# Mutating a minibinder against UPF0102 protein H9943_09415

The target is UPF0102 protein H9943_09415 from Oscillospiraceae.

Target sequence: MDARTLGAYGESLAAAYYRKQGFEIITANYRTRMGEVDLIVSNGKLLIFVEVKARSRGALAPGRCAVTKSKQRRVIAAAKAYLASHPEWDCAMRFDVYEVTQRGMDYEEICIENAFMV

Starting binder sequence: MSEEEAIALFSLFKRALEEKGVRNYEATLEIRDGKIKFFFRVHPAGENAEEQVEFAKNLYEKYLKRLESEKNVEFKFEKEIR

The predicted pose of the binder on its target:
């Protein structure tokens, strides 16, 4: 699977995961001049901004879960822009990373809750 | 169409744009009450601004246009005049 298709599929896998956890997908693929975030989900009590990392890995390649500080800043900036235009959100907030690693025909999915903070 | 399919298709559209160097845009996919709303606005810039708009239109036709017939889908595709 090429990188473009794997990335898009990873985002759909993340969306399915959060729905199974009882969240609704509020917004996806949110991009502004200031930043971008892959998913925004909510269960009415918690608003989660999700960055999805998807990659293909050979048998010997190590996995990585970290999002760079630069990427964290862009996700935070997108979250601030979103909240500025949606003042109705007055609830707890969280930043997650959802990692998808393709291993042949299998996918490893890891949800890293509270992966970073403002 | 399902939310997950919409997310994937919009992501493919965005990724294809960026592969060609079209990065001056705003985008969102919003979901409310079972309705899916795509918003996209391209900000043409530089000497190839018209090519960027045309490429974005071609990608819209490739990935997203067929979704216009879906009853739960709404599109808003814009360009900004500099």
């Amino acid at each position: 699977m090429d990188a473009r298709t794997l990335g898009a599929y990873g985002e759909s896998l993340a969306a399915a995961y959060y729905r199974k956890q009882g969240f609704e997908i509020i917004t996806a693929n949110y991009r502004t001049r200031m930043g971008e975030v892959d998913l925004i989900v909510s269960n009415g009590k918690l608003l989660i901004f999700v960055e999805v990392k998807a990659r293909s890995r050979g048998a010997l390649a190590p996995g990585r879960c970290a999002v760079t500080k630069s990427k964290q800043r862009r996700v935070i900036a997108a979250a601030k822009a979103y909240l500025a235009s949606h003042p109705e959100w007055d609830c707890a907030m969280r930043f997650d990373v959802y990692e998808v690693t393709q291993r042949g025909m299998d996918y490893e999915e890891i949800c890293i809750e509270n992966a970073f903070m403002v | 169409m399902s939310e997950e399919e919409a997310i994937a298709l919009f992501s493919l559209f965005k990724r294809a744009l960026e592969e060609k160097g079209v990065r001056n845009y705003e985008a969102t996919l919003e979901i409310r009450d079972g309705k899916i709303k795509f918003f996209f606005r391209v900000h043409p810039a530089g000497e190839n601004a018209e090519e960027q708009v045309e490429f974005a239109k071609n990608l819209y036709e490739k990935y997203l246009k067929r979704l216009e017939s879906e009853k739960n889908v709404e599109f808003k595709f814009e360009k900004e005049i500099r």

All structures and binding effects described here are computed, not measured.

## Ala27Val, Ile31Thr

With valine in place of the binder's Ala27 and threonine in place of its Ile31, predicted binding is greatly reduced. Both positions keep their backbone hydrogen bonds along a target strand. Thr31, however, trades packing on the target's Ile25 for a hydrogen bond to its backbone, perhaps a poor exchange beside a hydrophobic side chain.

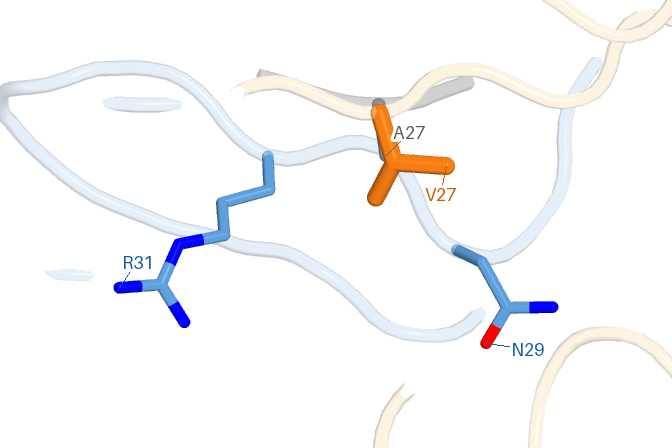
Valine in place of Ala27 near target Asn29 and Arg31, with the old side chain gray, the new one orange and target residues blue. Here and below, any dashes link polar atoms that lie close in one sampled model; the description keeps to bonds found in a majority of the models.

## Ala27Asp, Ile31Met

Aspartate in place of Ala27 and methionine in place of Ile31 are predicted to be very damaging. No reliable complex emerges. Aspartate generally favors strands poorly, which might disturb the pairing with the target's Arg31.

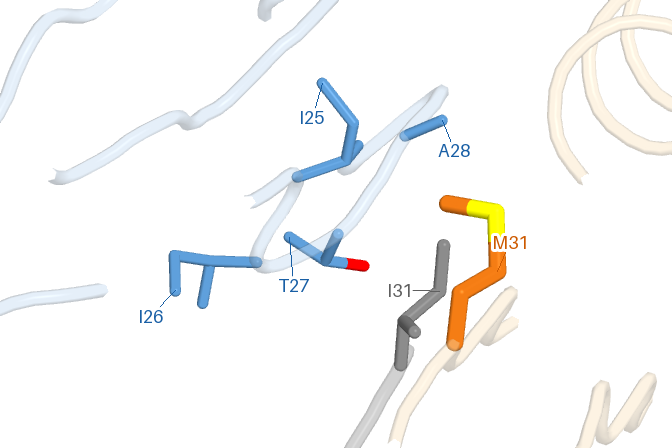
Methionine in place of Ile31, with target residues Ile25 to Ala28.

## Lys14Leu, Ala27Tyr

Leucine in place of Lys14, with tyrosine in place of Ala27, scores far below the parent sequence in silico. Leu14 still touches the target's Asn29. Tyr27 gains side-chain contacts but loses backbone pairing with the target's Arg31, suggesting that the ring is too bulky here.

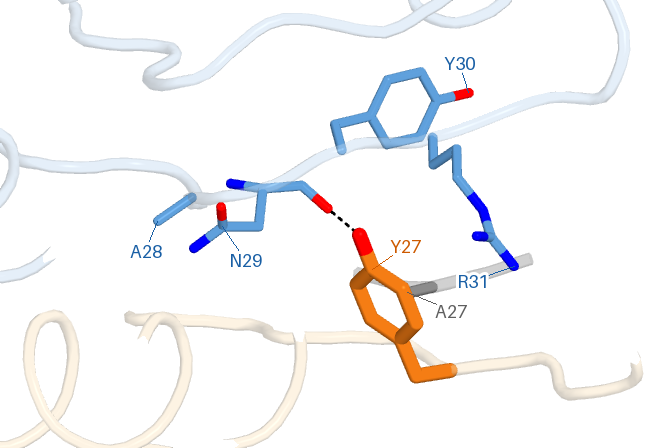
Tyrosine in place of Ala27, with target residues Ala28 to Arg31.

## Glu30Pro, Ile31Phe, Lys35Arg

Proline in place of Glu30, phenylalanine in place of Ile31 and arginine in place of Lys35 are together expected to hurt badly. Phe31 preserves isoleucine's contacts, and the other positions hardly engage the target. Proline, which lacks a backbone NH, may destabilize the binder's strand.

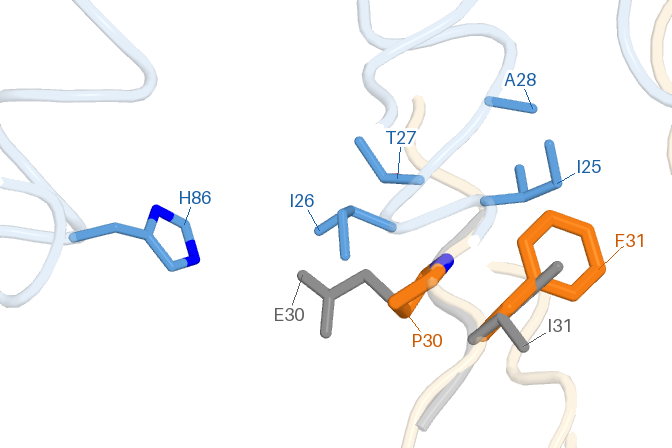
Phenylalanine in place of Ile31 and proline in place of Glu30, with target Ile25 to Ala28 and His86.

## Ser11Phe, Tyr25Leu

The mutant with phenylalanine in place of Ser11 and leucine in place of Tyr25 underperforms severely in silico. Phe11 cannot make serine's hydrogen bond to the target's Glu11, and Leu25 lets go of the target's Arg31. The binder shifts, possibly to accommodate the new ring.

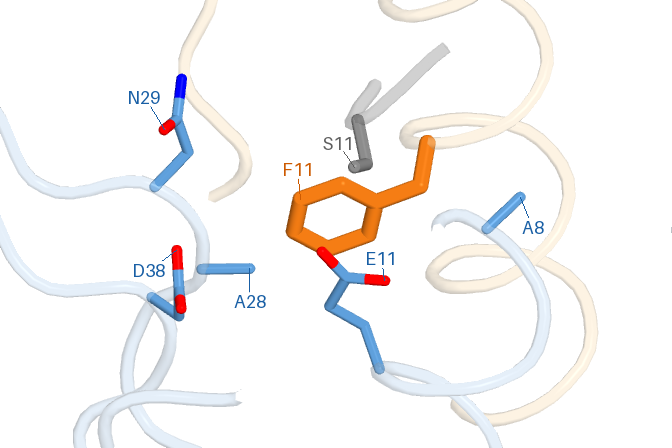
Phenylalanine in place of Ser11, with target Ala8, Glu11, Ala28, Asn29 and Asp38.

## Leu12Tyr, Ala16Asp, Leu29Gln

Predicted binding falls sharply with tyrosine in place of Leu12, aspartate in place of Ala16 and glutamine in place of Leu29. Tyr12 loses leucine's contact with the target's Arg4. Gln29 adds a hydrogen bond to the target's Asn29, but this may not repay putting a polar group against the target's Ala28.

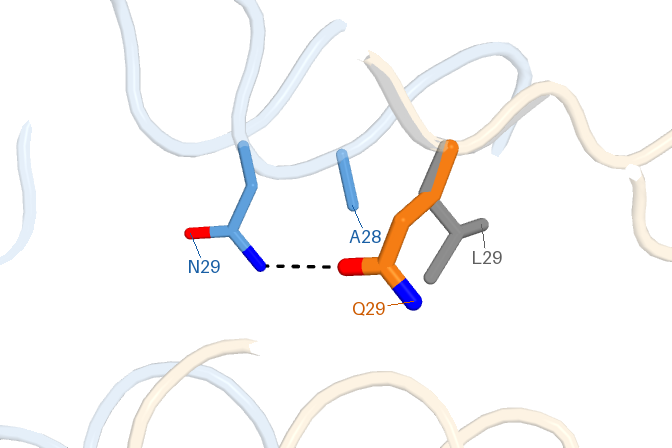
Glutamine in place of Leu29, with target Ala28 and Asn29.

## Phe10Val, Tyr25Arg

Valine in place of Phe10 and arginine in place of Tyr25 are predicted to be highly damaging. Val10 still meets the target's Asn29. Arg25 brings positive charge beside the target's Arg31 and loses tyrosine's hydrogen bond to it, so repulsion is a plausible cause.

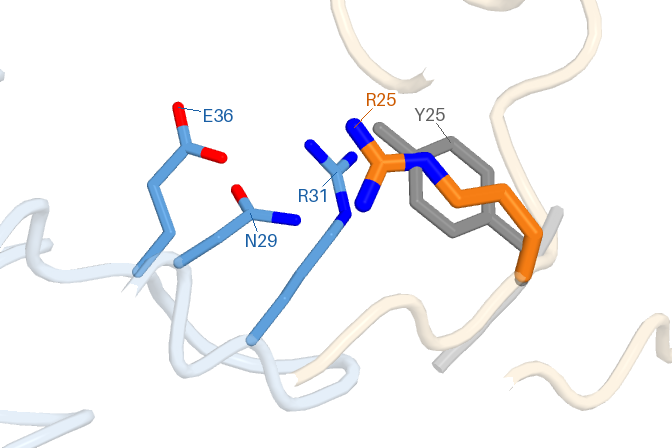
Arginine in place of Tyr25, with target Asn29, Arg31 and Glu36.

## Glu4Phe, Ala27Glu, Ile31Val

Phenylalanine in place of Glu4, glutamate in place of Ala27 and valine in place of Ile31 greatly reduce predicted binding. The binder's placement becomes uncertain, so blame cannot be assigned, although phenylalanine cannot replace Glu4's salt bridge to the target's Arg19.

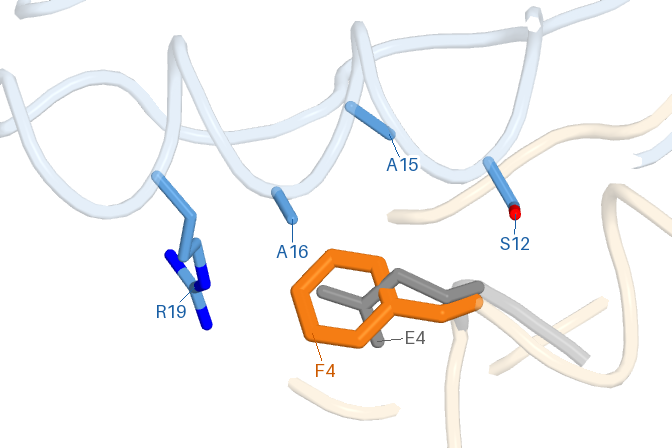
Phenylalanine in place of Glu4, with target Ser12, Ala15, Ala16 and Arg19.

## Glu18Trp, Ala27Trp

Tryptophan in place of both Glu18 and Ala27 is expected to hurt considerably. No dependable binding mode is found. Both original residues engage the target's Arg31, and these rings may crowd it while removing Glu18's complementary charge.

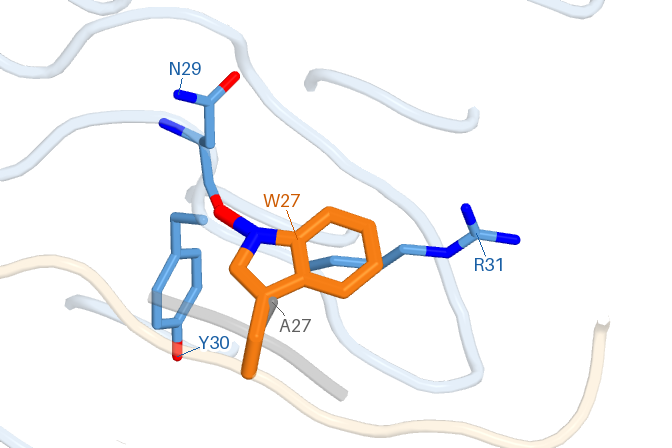
Tryptophan in place of Ala27, with target Asn29, Tyr30 and Arg31.

## Tyr25Phe, Ile31Phe, His43Phe

With phenylalanine in place of Tyr25, Ile31 and His43, predicted binding is improved. Phe25 and Phe31 retain the old contacts, so the tyrosine hydroxyl seems dispensable. Phe43 rests against the target's Arg33, which histidine only grazed. Aromatic rings suit arginine's flat, charged end, but no mutation is tested alone. This mutant becomes the parent sequence.

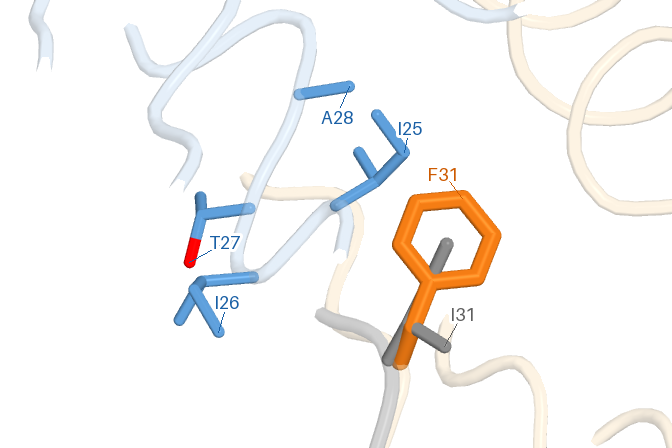
Phenylalanine in place of Ile31, with target residues Ile25 to Ala28.

## Ala8Tyr, Thr28Asp

Tyrosine in place of Ala8, together with aspartate in place of Thr28, outperforms the new parent sequence in silico. Alanine reached only the target's Ala8, whereas Tyr8 also covers Thr5 and Tyr9 on that helix. Asp28 stays against the target's Tyr30 and adds a hydrogen bond to its Thr27. Either gain could contribute, and both mutations are carried forward.

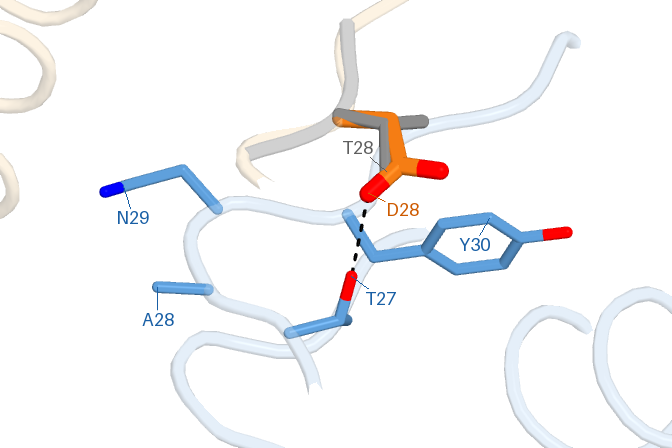
Aspartate in place of Thr28, with target residues Thr27 to Tyr30.

## Glu3Val, Asn24Asp, Arg82Glu

Valine in place of Glu3, aspartate in place of Asn24 and glutamate in place of Arg82 leave predicted binding essentially unchanged. Val3 swaps a salt bridge with the target's Arg19 for packing, while Glu82 forms one with the target's Arg33. These effects may cancel, and the parent sequence stays.

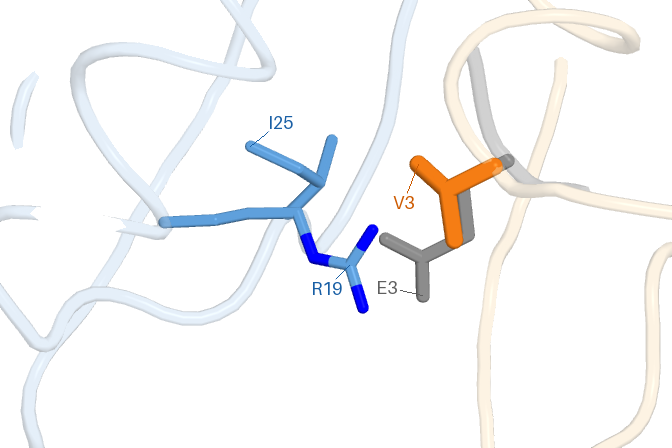
Valine in place of Glu3, with target Arg19 and Ile25.

## Glu3Val, Phe77Leu

Pairing valine in place of Glu3 with leucine in place of Phe77 is predicted to be damaging. Val3 behaves as before, and the binder's Glu26 loses its salt bridge to the target's Arg33. Position 77 has no lasting target contact, so leucine might act through the binder's own fold.

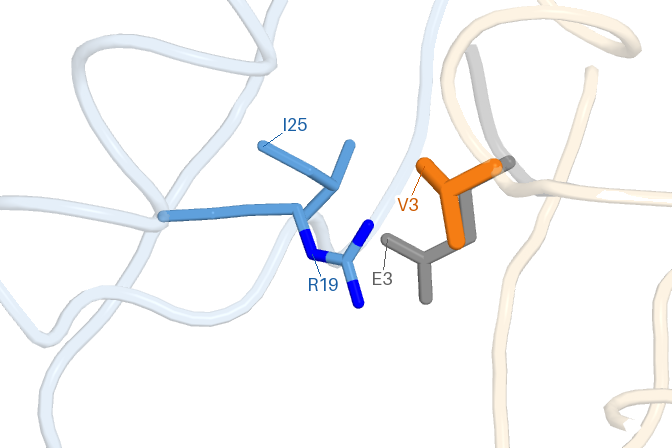
Valine in place of Glu3, beside target Arg19 and Ile25.

## Lys14Leu, Phe31Trp

Leucine in place of Lys14 and tryptophan in place of Phe31 strongly reduce predicted binding. The modelled complex is unreliable. Leucine cannot make lysine's hydrogen bond to the target's Asn29, and tryptophan may be too large beside the target's Ile25.

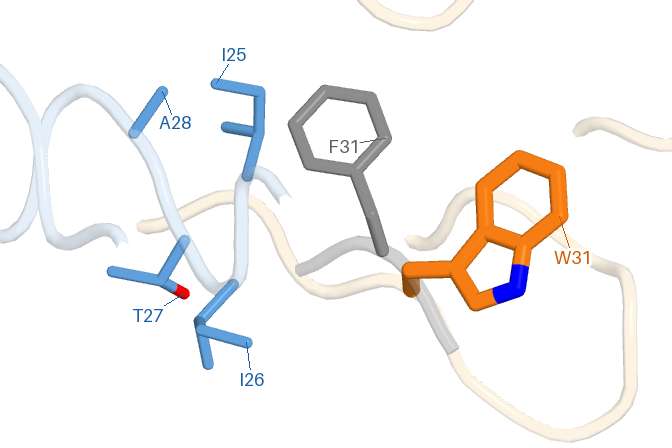
Tryptophan in place of Phe31, overlaid on the parent sequence's pose, with target Ile25 to Ala28.

## Glu3Trp, Phe10Asn, Glu26Trp

Tryptophan in place of Glu3 and Glu26, plus asparagine in place of Phe10, scores far below the parent sequence in silico. Salt bridges to the target's Arg19 and Arg33 disappear, and Asn10 scarcely reaches its Asn29. The binder's Ala27 also loses its backbone pairing, so the damage probably has several sources.

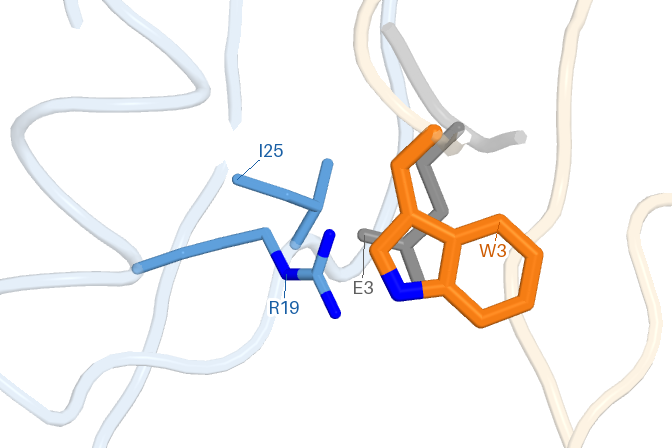
Tryptophan in place of Glu3, with target Arg19 and Ile25.

## Glu3Val, Ala27Thr

Valine in place of Glu3 and threonine in place of Ala27 are predicted to be tolerated, without gain, and are not kept. Thr27 preserves pairing with the target's Arg31 and hydrogen-bonds to the backbone of its Asn29, while the binder's Lys14 loses its bond to that asparagine. Threonine resembles valine in shape, hinting that Thr31 was the first mutant's greater problem.

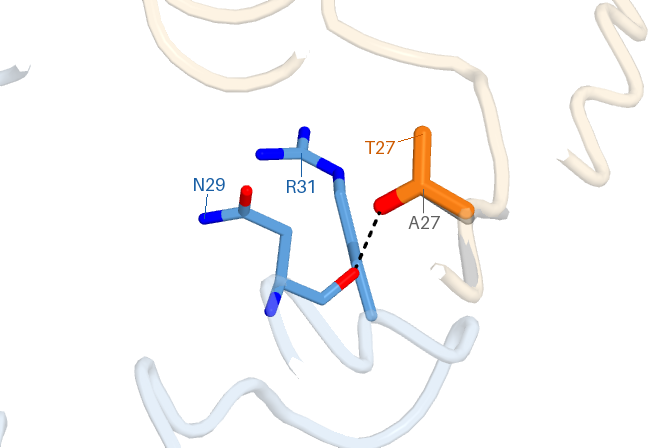
Threonine in place of Ala27, with target Asn29 and Arg31.

## Ala16Gly, Arg23Thr, Ala27Thr

Predicted binding is about the same with glycine in place of Ala16 and threonine in place of Arg23 and Ala27. Gly16 largely releases the target's Arg4, and Thr27 behaves as before. Thr23 keeps the backbone hydrogen bond to the target's Arg31, which apparently needs no long side chain. The parent sequence stands.

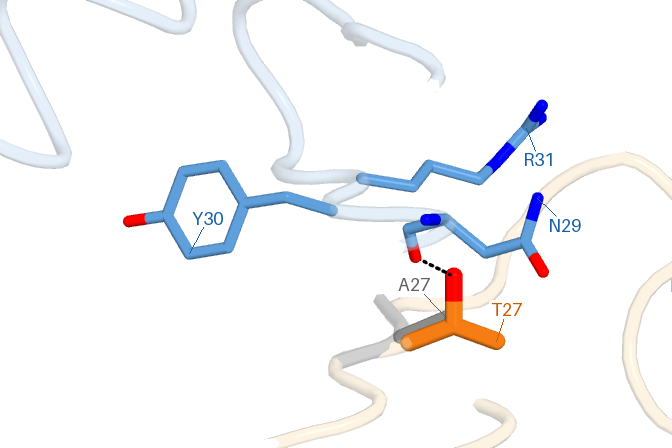
Threonine in place of Ala27, with target Asn29, Tyr30 and Arg31.

## Ala16His, Glu26Met, Leu29Glu

Histidine in place of Ala16, methionine in place of Glu26 and glutamate in place of Leu29 are expected to hurt severely. No convincing complex is modelled. Methionine cannot form a salt bridge with the target's Arg33, and glutamate may bury a charge against its Ala28.

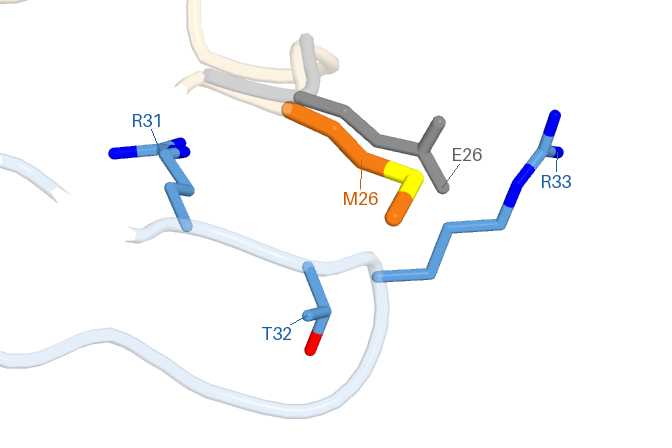
Methionine in place of Glu26, overlaid on the parent sequence's pose, with target Arg31, Thr32 and Arg33.

## Glu3Arg, Glu4Met, Glu30Met

Arginine in place of Glu3, with methionine in place of Glu4 and Glu30, underperforms badly in silico. The target's Arg19 loses both acidic partners and now faces a like charge. This probably outweighs Arg3's new salt bridge to the target's Glu24 and Met4's packing on the target helix. Met30 remains peripheral.

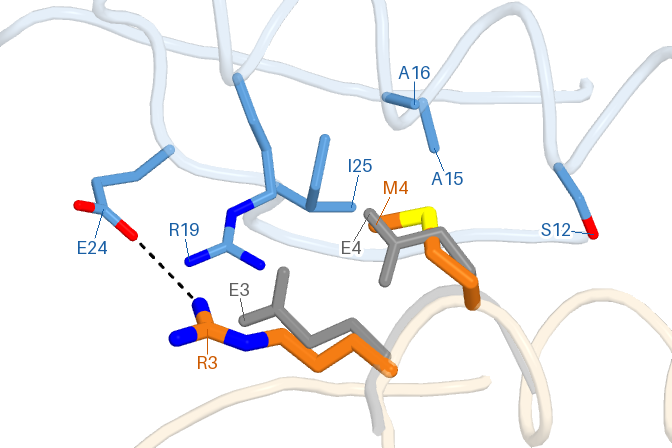
Methionine in place of Glu4 and arginine in place of Glu3, with target Ser12, Ala15, Ala16, Arg19, Glu24 and Ile25.

## The best design

The best design carries Tyr8, Phe25, Asp28, Phe31 and Phe43. Its interface is confidently modelled, and its predicted binding is far better than the starting binder's.

Final binder sequence: MSEEEAIYLFSLFKRALEEKGVRNFEADLEFRDGKIKFFFRVFPAGENAEEQVEFAKNLYEKYLKRLESEKNVEFKFEKEIR

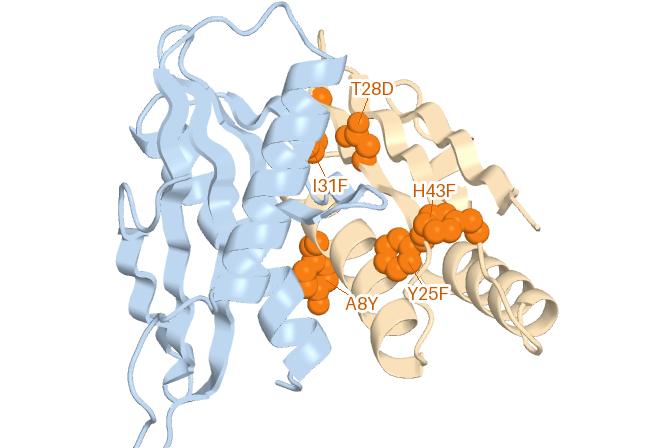
The final complex, with the target pale blue, the binder pale orange and side chains that differ from the start as orange spheres.

## What this target wants

The predictions favor a binder strand paired with the target's Ile26, Ala28 and Arg31. On that strand, they favor alanine or threonine at position 27, leucine at 29 and phenylalanine at 31, with Asp28 reaching the target's Thr27. On the binder's first helix, they favor Tyr8 across the target helix, and retaining Phe10, Ser11, Leu12 and Arg15, which pairs with the target's Glu11.

The target's arginines appear to prefer acidic and aromatic partners. Binder Glu4 meets target Arg19, and binder Glu19 meets target Arg4. The binder's Glu18 and Phe25 engage the target's Arg31, while its Glu26 and Phe43 engage the target's Arg33.

The predictions disfavor positive charge beside those arginines, bulky or acidic residues at binder position 27, polar residues at 29 and proline within the pairing strand. Because every mutant combines mutations, these individual preferences remain inferences.